The target is an endoribonuclease from Thermotogae.

Target sequence: MKKIHNPEGVPQPIGPYSISNIFENLIFLSGQLPVENGELIKGDIKKETELIIKNIKTILETAGSSLDCVLKTTVFLKNMDDFGDMNEIYGKYFKNNPPARSAIQVAKLPKDSDIEIELIAYKK

Starting nanobody, numbered sequentially along the chain: EVQLVESGGGLVQPGGSLRLSCAASGSISSISAMAWYRQAPGKGRELVAGILRDGTTKYADSVKGRFTISRDNAKNTLYLQMNSLRPEDTAVYYCAFEEDAYADPPAMDYWGQGTLVTVSS

The two are predicted to dock like this:
Amino acid sequence: MKKIHNPEGVPQPIGPYSISNIFENLIFLSGQLPVENGELIKGDIKKETELIIKNIKTILETAGSSLDCVLKTTVFLKNMDDFGDMNEIYGKYFKNNPPARSAIQVAKLPKDSDIEIELIAYKK
Amino acid sequence: EVQLVESGGGLVQPGGSLRLSCAASGSISSISAMAWYRQAPGKGRELVAGILRDGTTKYADSVKGRFTISRDNAKNTLYLQMNSLRPEDTAVYYCAFEEDAYADPPAMDYWGQGTLVTVSS
């Protein structure tokens, strides 16, 4: 039976989705956009990447997990030219034993965001 | 240009009630979601309650059973009925509207200037 995990301290959904779902010890996160205080941050991929990863960290830690427990990330970029700057920040948080990763350029993200990251992790 | 104006804030004792209103003016296209956020001193803004175009509602756990979000679509007005108020509800309350399909998480397009609610004995 899956369990919905919608922790406080991160942007909250209004629509028909959960922040994350847990099945046995696997945690599936909704794609995270760089939202702070209800507003989308645009135009600064390094700041956007860091905000997303900090929110991810909060979601995982409140579920009994951590960034070290991430198995797979998928990084969606509006513009692949941002990959280097995104990767610089990403690498600060996923340096040791990094998760499997896909990084792709997409036609458009919700609210014309520059970046979205989803991931799968496990509970400790 | 869309402007949101909150009203109904004020000073109230613990256990009391307030009703916040948010009136929208200007040219508004399709509204997909409306919400109340609040910001306590030294904290970030947090979602209090939201309502989608189809009437689906969402509440923060801290306010469930005490607060009720509602709207008047004919007037483009959003309401928040706040009952059984507690000192921790003290904050500036903002209304916010989302015009496009909601983001995951939501990203609001329009914000009011805020109305202060103080709950103090």

All structures and changes in binding described here came from computation, not experiment.

## Round 1: position 52

Changing L to I at position 52, in CDR2, was predicted to boost binding. Both side chains packed against target I14, so the contacts did not explain the gain, though branching closer to the backbone may have given a better fit. The variant became the running best.

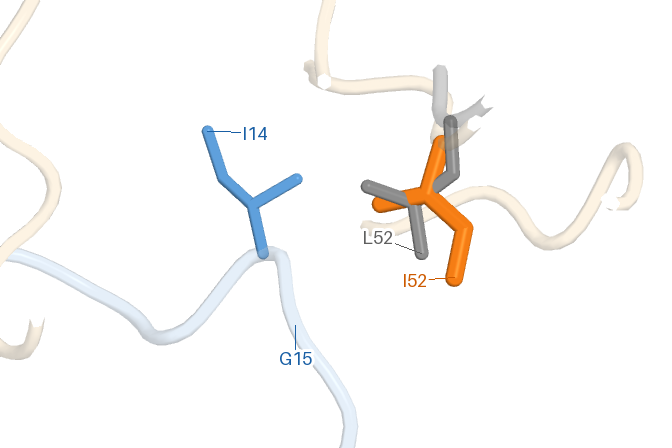
L to I at position 52 beside target I14 and G15, with the old side chain gray, the new one orange and target residues blue. Only one of the repeated predictions is pictured each time, with dashes for its possible hydrogen bonds; only those that persist from model to model count as bonds in the text.

## Round 2: position 108

The edit M to A at position 108, in CDR3, was disfavored by the calculation. The backbone hydrogen bond to target G38 survived, but binder P105 lost touch with target L33, and binder A107 shifted from target L40 to V35. Binder D104 gained a hydrogen bond to target Q32. These shifts suggested that the methionine helped shape the loop, and it was retained.

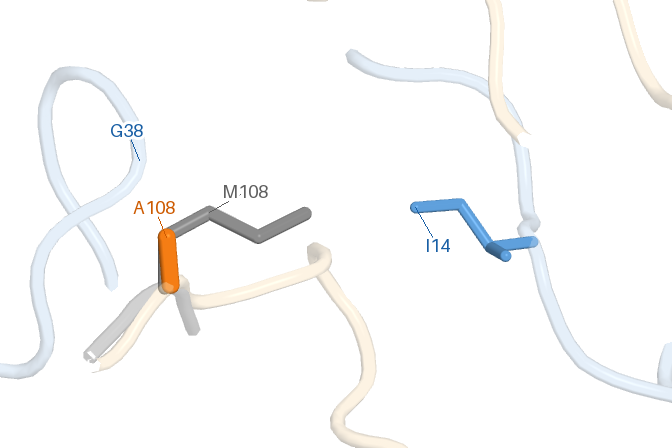
M to A at position 108, with target I14 and G38.

## Round 3: positions 102 and 104

Two CDR3 edits, Y to S at position 102 and D to S at position 104, were together predicted to be neutral. The tyrosine had rested on target G15 and P16, whereas its replacement only grazed G15. S104 still lay against target Y17 and kept the backbone hydrogen bond to L33, but traded a hydrogen bond with S30 for one with the G31 backbone. Either both edits mattered little or their effects cancelled. Neither was kept.

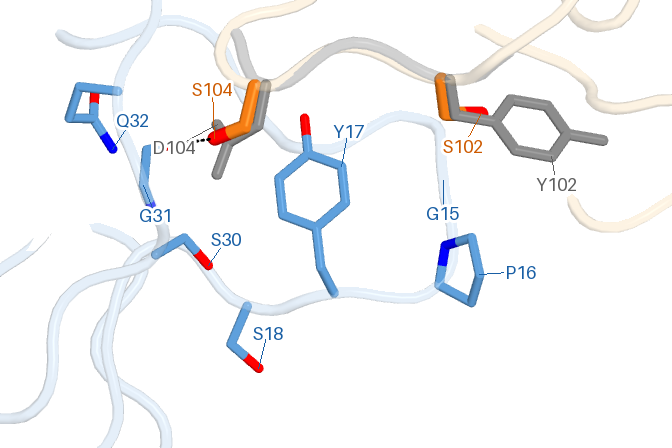
Y to S at position 102 and D to S at position 104, near target G15, P16, Y17, S30 and G31.

## Round 4: position 104

With D to T at position 104, the calculation showed essentially no change. Threonine gave up the hydrogen bond to target S30 while preserving the packing on Y17 and the backbone bond to L33. The aspartate's side-chain bond therefore appeared dispensable. The running best stayed as it was.

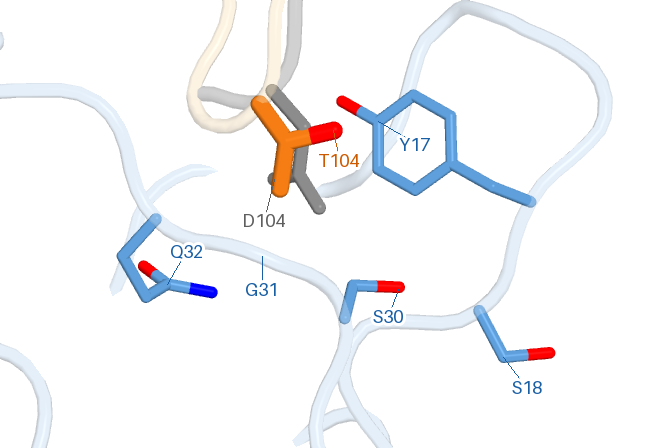
D to T at position 104, with target Y17, S30, G31 and Q32.

## Round 5: positions 52 and 58

Combining I to T at position 52 with K to S at position 58, both in CDR2, was expected to enhance affinity. T52 remained against target I14. The lysine had also leaned on I14, but the serine instead formed a hydrogen bond to the backbone of target P13. Binder A33 now reached I14, and binder L47 moved from target Q12 to P11.

Smaller side chains may have let this target loop settle more snugly against the nanobody, although the gain could not be assigned to either edit alone. Both entered the running best.

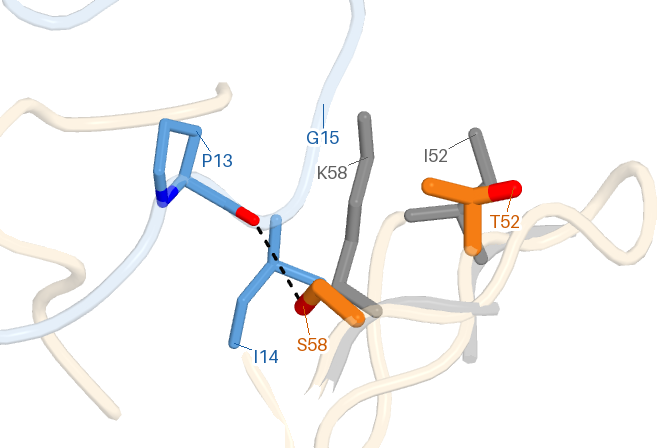
I to T at position 52 and K to S at position 58, beside target P13, I14 and G15.

## Round 6: position 51

Replacing I with N at position 51, in CDR2, was predicted to diminish binding. Neither residue made more than glancing contact with target I14, yet binder A33 lost its packing on I14 and binder L47 slipped from target P11 back to Q12. This position usually faces the nanobody's core, so a polar side chain may have unsettled the support for CDR2. The edit was dropped.

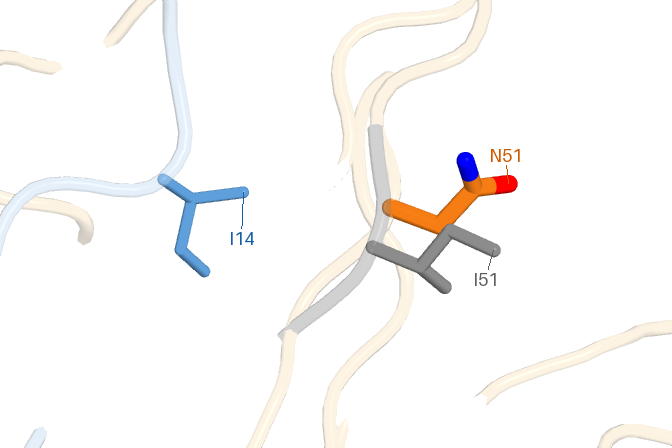
I to N at position 51, with target I14.

## Round 7: positions 50 and 52

A variant with G to E at position 50 and T to Y at position 52 was far inferior by the score. In the running best, G50 had just brushed target I14 and T52 had packed against it. The variant yielded no reliable bound arrangement, so its contacts could not be read. A charge and a large ring beside this hydrophobic target residue were both plausible causes. Neither edit was carried forward.

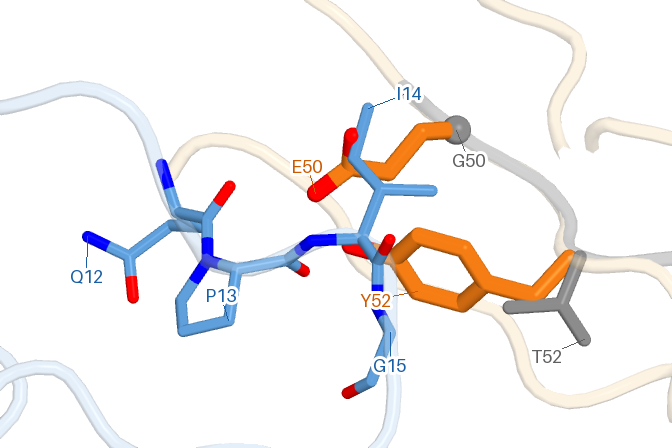
G to E at position 50 and T to Y at position 52, laid onto the running best's pose near target Q12, P13, I14 and G15.

## Round 8: position 107

The edit A to R at position 107, in CDR3, was predicted to be strongly deleterious. Alanine had sat against target V35, with its backbone hydrogen-bonded to target K111. With arginine, the complex could not be modelled with confidence. The long, charged side chain may have been too much for a snug site bordered by valine and lysine. A107 stayed.

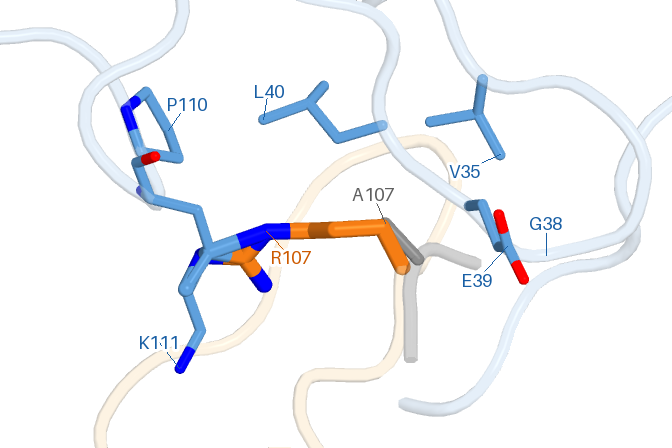
A to R at position 107, among target V35, G38, E39, L40 and K111.

## Round 9: positions 50 and 58

Pairing G to P at position 50 with S to L at position 58 was expected to reduce affinity sharply. No dependable docking emerged. Leucine could not supply the hydroxyl that had bonded to the target P13 backbone, while proline could have distorted the binder strand next to target I14. Their separate effects remained unknown, and the pair was discarded.

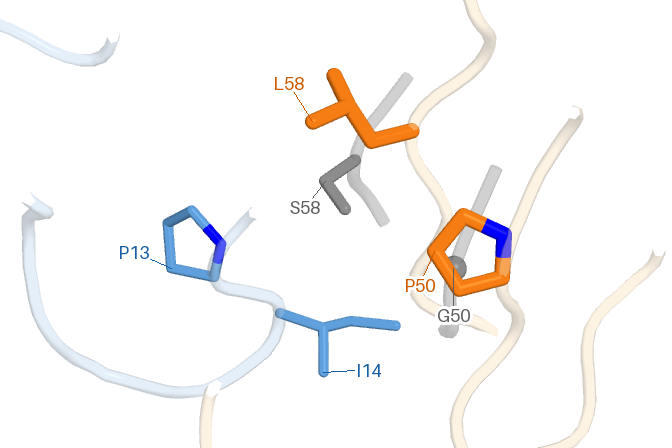
G to P at position 50 and S to L at position 58, with target P13 and I14.

## Round 10: position 58

The edit S to R at position 58 was inferior by the score. Arginine packed along target P13 and I14 and reached far enough to hydrogen-bond with the Y17 backbone. However, the serine's bond to the P13 backbone disappeared, as did the contact between binder L47 and target P11. A short polar side chain seemed to suit this spot better than a long, flexible one with broader contact. S58 was retained.

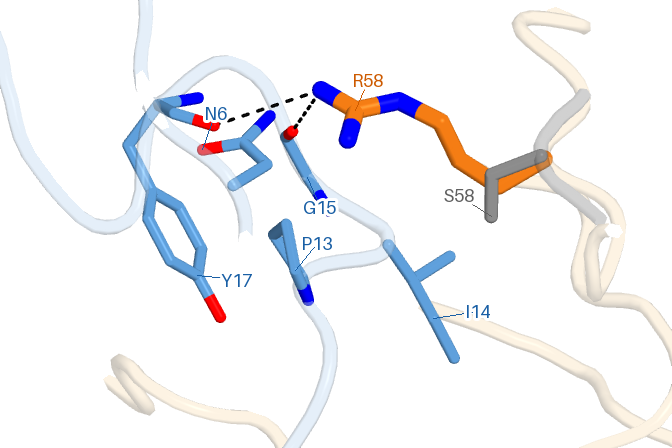
S to R at position 58, near target P13, I14, G15 and Y17.

## Round 11: position 106

Changing P to F at position 106, in CDR3, was heavily disfavored by the calculation. Proline had packed on target I14, and phenylalanine spread across Q12, P13, I14 and Y17. Meanwhile, binder L47 left target P11, binder D61 left target E8, and binder E99 lost a backbone hydrogen bond to target K111. The larger ring may have wedged the partners out of position, and losing proline may have loosened CDR3. The running best was unchanged.

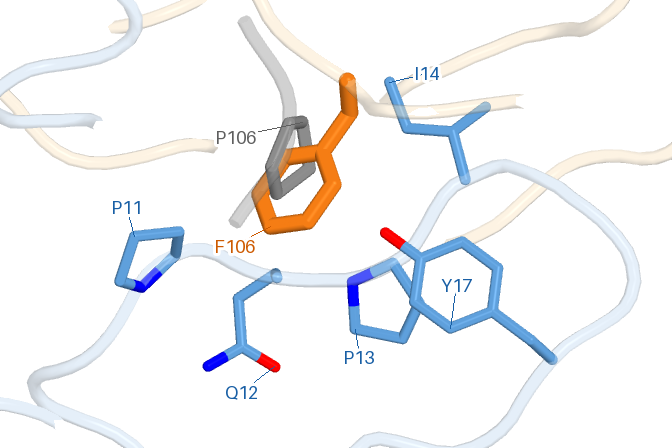
P to F at position 106, with target P11, Q12, P13, I14 and Y17.

## Round 12: position 104

Substituting D to P at position 104 was predicted to be neutral. Proline kept the packing on target Y17 and S30 and the backbone bond to L33, but lost the hydrogen bond that aspartate made to Q32 in the running best. Since proline has no backbone NH, the L33 bond presumably used the binder's carbonyl, which any residue can supply. The edit was not adopted.

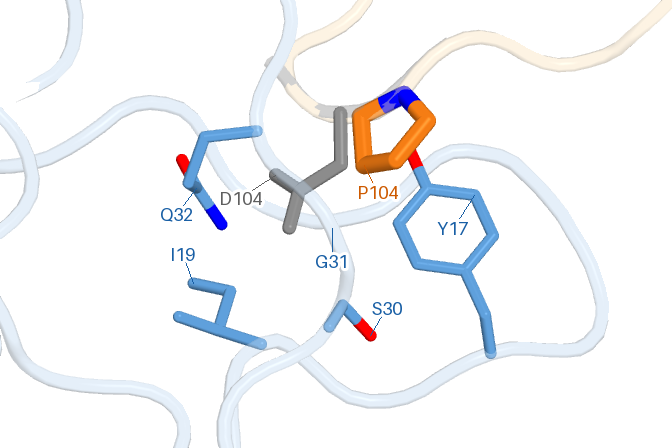
D to P at position 104, beside target Y17, S30, G31 and Q32.

## Round 13: position 107

The edit A to E at position 107 was predicted to diminish binding severely. Although target K111 offered a nearby positive charge, the variant had no trustworthy bound structure to set against alanine's fit on V35. With both arginine and glutamate faring so poorly, the likely problem was bulk or burial of a charge, whatever its sign. Alanine was kept.

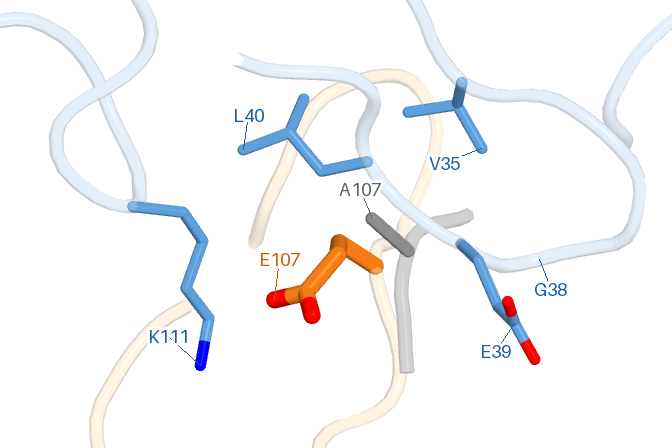
A to E at position 107, among target V35, G38, E39, L40 and K111.

## Round 14: position 52

Changing T to L at position 52, which restored the starting residue, was expected to reduce affinity. Leucine still touched target I14, but binder A33 no longer did, and binder L47 moved from target P11 to Q12. This undid part of the rearrangement seen in round 5 and showed that threonine was preferred to leucine with S58 in place. T52 stayed.

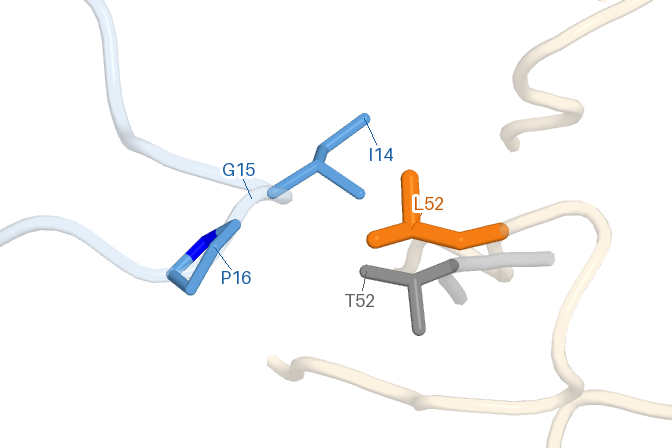
T to L at position 52, with target I14, G15 and P16.

## Round 15: positions 50 and 104

Together, G to A at position 50 and D to V at position 104 left predicted binding about the same. The added methyl group of A50 packed on target I14, while binder A33 lost that contact. V104 held on to target Y17 and the L33 backbone bond but gave up S30 and Q32. Backbone hydrogen bonds from binder A103 to target Y17 and from binder A107 to target K111 also disappeared. Gains and losses may have balanced, and neither edit was carried forward.

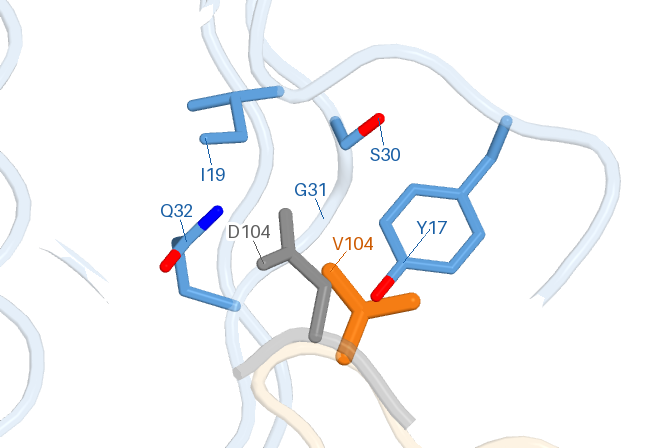
D to V at position 104, one of this round's two edits, near target Y17, S30, G31 and Q32.

## Round 16: position 52

The calculation disfavored the edit T to V at position 52. Valine packed on target I14 as threonine had, but contacts from binder L47 to target P11 and from binder D104 to target Q32 were lost. Because the two side chains are nearly the same shape, size alone could not account for the preference. The hydroxyl probably mattered, though it showed no hydrogen bond to the target. Threonine remained in the running best.

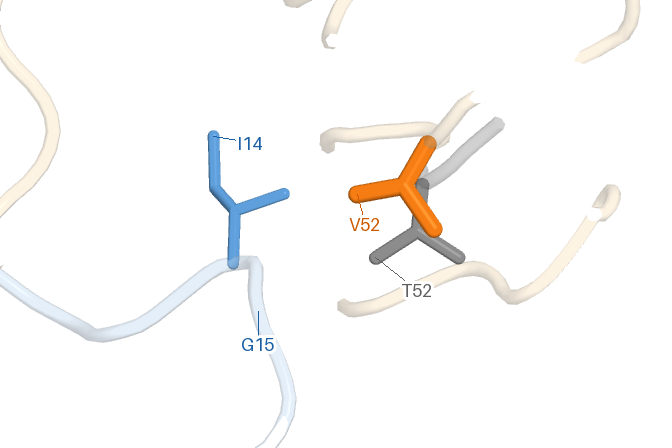
T to V at position 52, beside target I14 and G15.

## Round 17: positions 52 and 59

The CDR2 pair T to I at position 52 and Y to L at position 59 was predicted to be deleterious. I52 stayed against target I14, while L59 lost the tyrosine's faint contact with target Q12. Binder L47 again left target P11. The result agreed with the other hydrophobic replacements for T52, but position 59 could have shared the blame. Both edits were dropped.

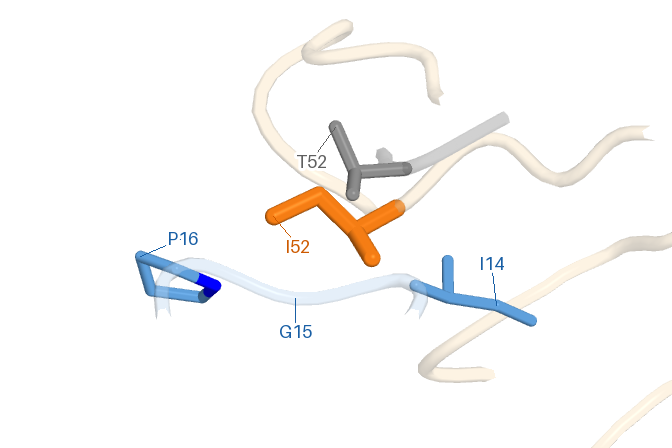
T to I at position 52, one of this round's two edits, with target I14, G15 and P16.

## Round 18: position 104

The edit D to N at position 104 was superior by the score. Asparagine preserved the packing on target Y17 and the backbone bond to L33. It exchanged the S30 and Q32 contacts for a hydrogen bond to the target G31 backbone, and binder A103 gained contact with target K111.

An amide can donate a hydrogen bond to a backbone carbonyl, which a charged aspartate cannot. Removing the charge was unlikely to be the whole explanation, since the other uncharged replacements had brought no gain. Serine had also reached G31, though alongside a second edit, so asparagine's particular length and geometry may have counted. N104 was carried forward.

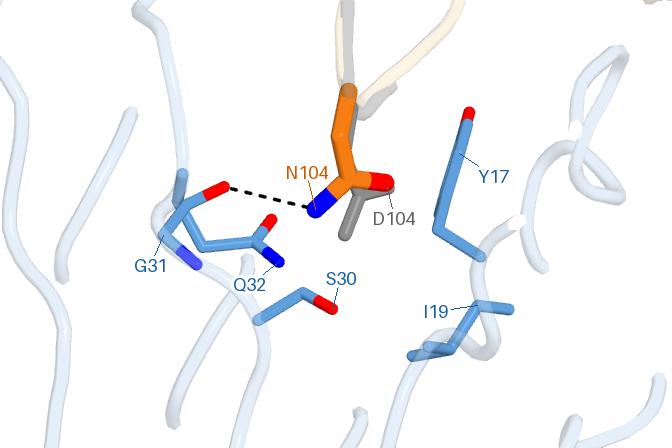
D to N at position 104, with target Y17, S30, G31 and Q32.

## The resulting design

The best design overall differed from the start by L to T at position 52, K to S at position 58 and D to N at position 104. It was predicted to bind far better than the starting nanobody, with a confidently modelled interface.

Final sequence: EVQLVESGGGLVQPGGSLRLSCAASGSISSISAMAWYRQAPGKGRELVAGITRDGTTSYADSVKGRFTISRDNAKNTLYLQMNSLRPEDTAVYYCAFEEDAYANPPAMDYWGQGTLVTVSS

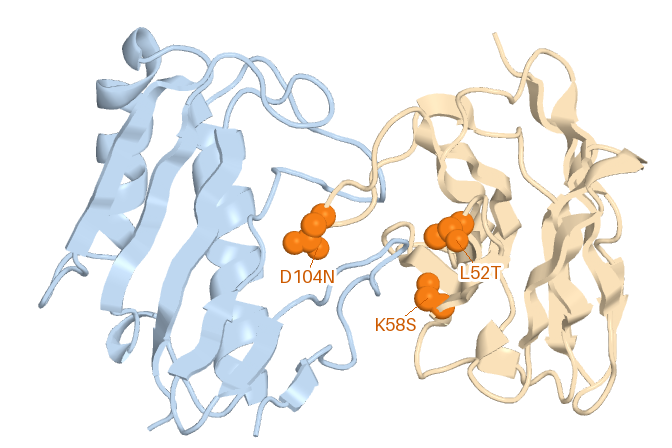
The whole final complex, with the target pale blue, the binder pale orange and the side chains that differ from the start as orange spheres.

## What this target wants

The predictions favored a close fit around target I14, supplied by binder A33, L47, T52 and P106. Small polar side chains did best in the adjoining CDR2 sites: threonine at 52, and serine at 58 to bond with the target P13 backbone. Contact between binder L47 and target P11 was lost in many disfavored variants, though it may only have signalled a well-seated pose.

In CDR3, the calculation preferred asparagine at 104, between target Y17 and the G31 to L33 stretch, while tolerating several other compact residues. It favored keeping proline at 106, alanine at 107 against target V35, and methionine at 108. Binder Y37, R45 and W111 held the target's N37 to E39 loop, and salt bridges joined binder R45 to target E39 and binder D109 to target K111. These binder residues were never varied, so their importance rested on modelled contacts alone.

The predictions argued against long charged side chains at 58 or 107, an aromatic ring at 106, asparagine at 51 and purely hydrophobic replacements for T52. Glutamate and proline at 50 were also suspect, although each was tried only in a pair. They favored compact side chains that left the target's loops room to seat and could hydrogen-bond to its exposed backbone.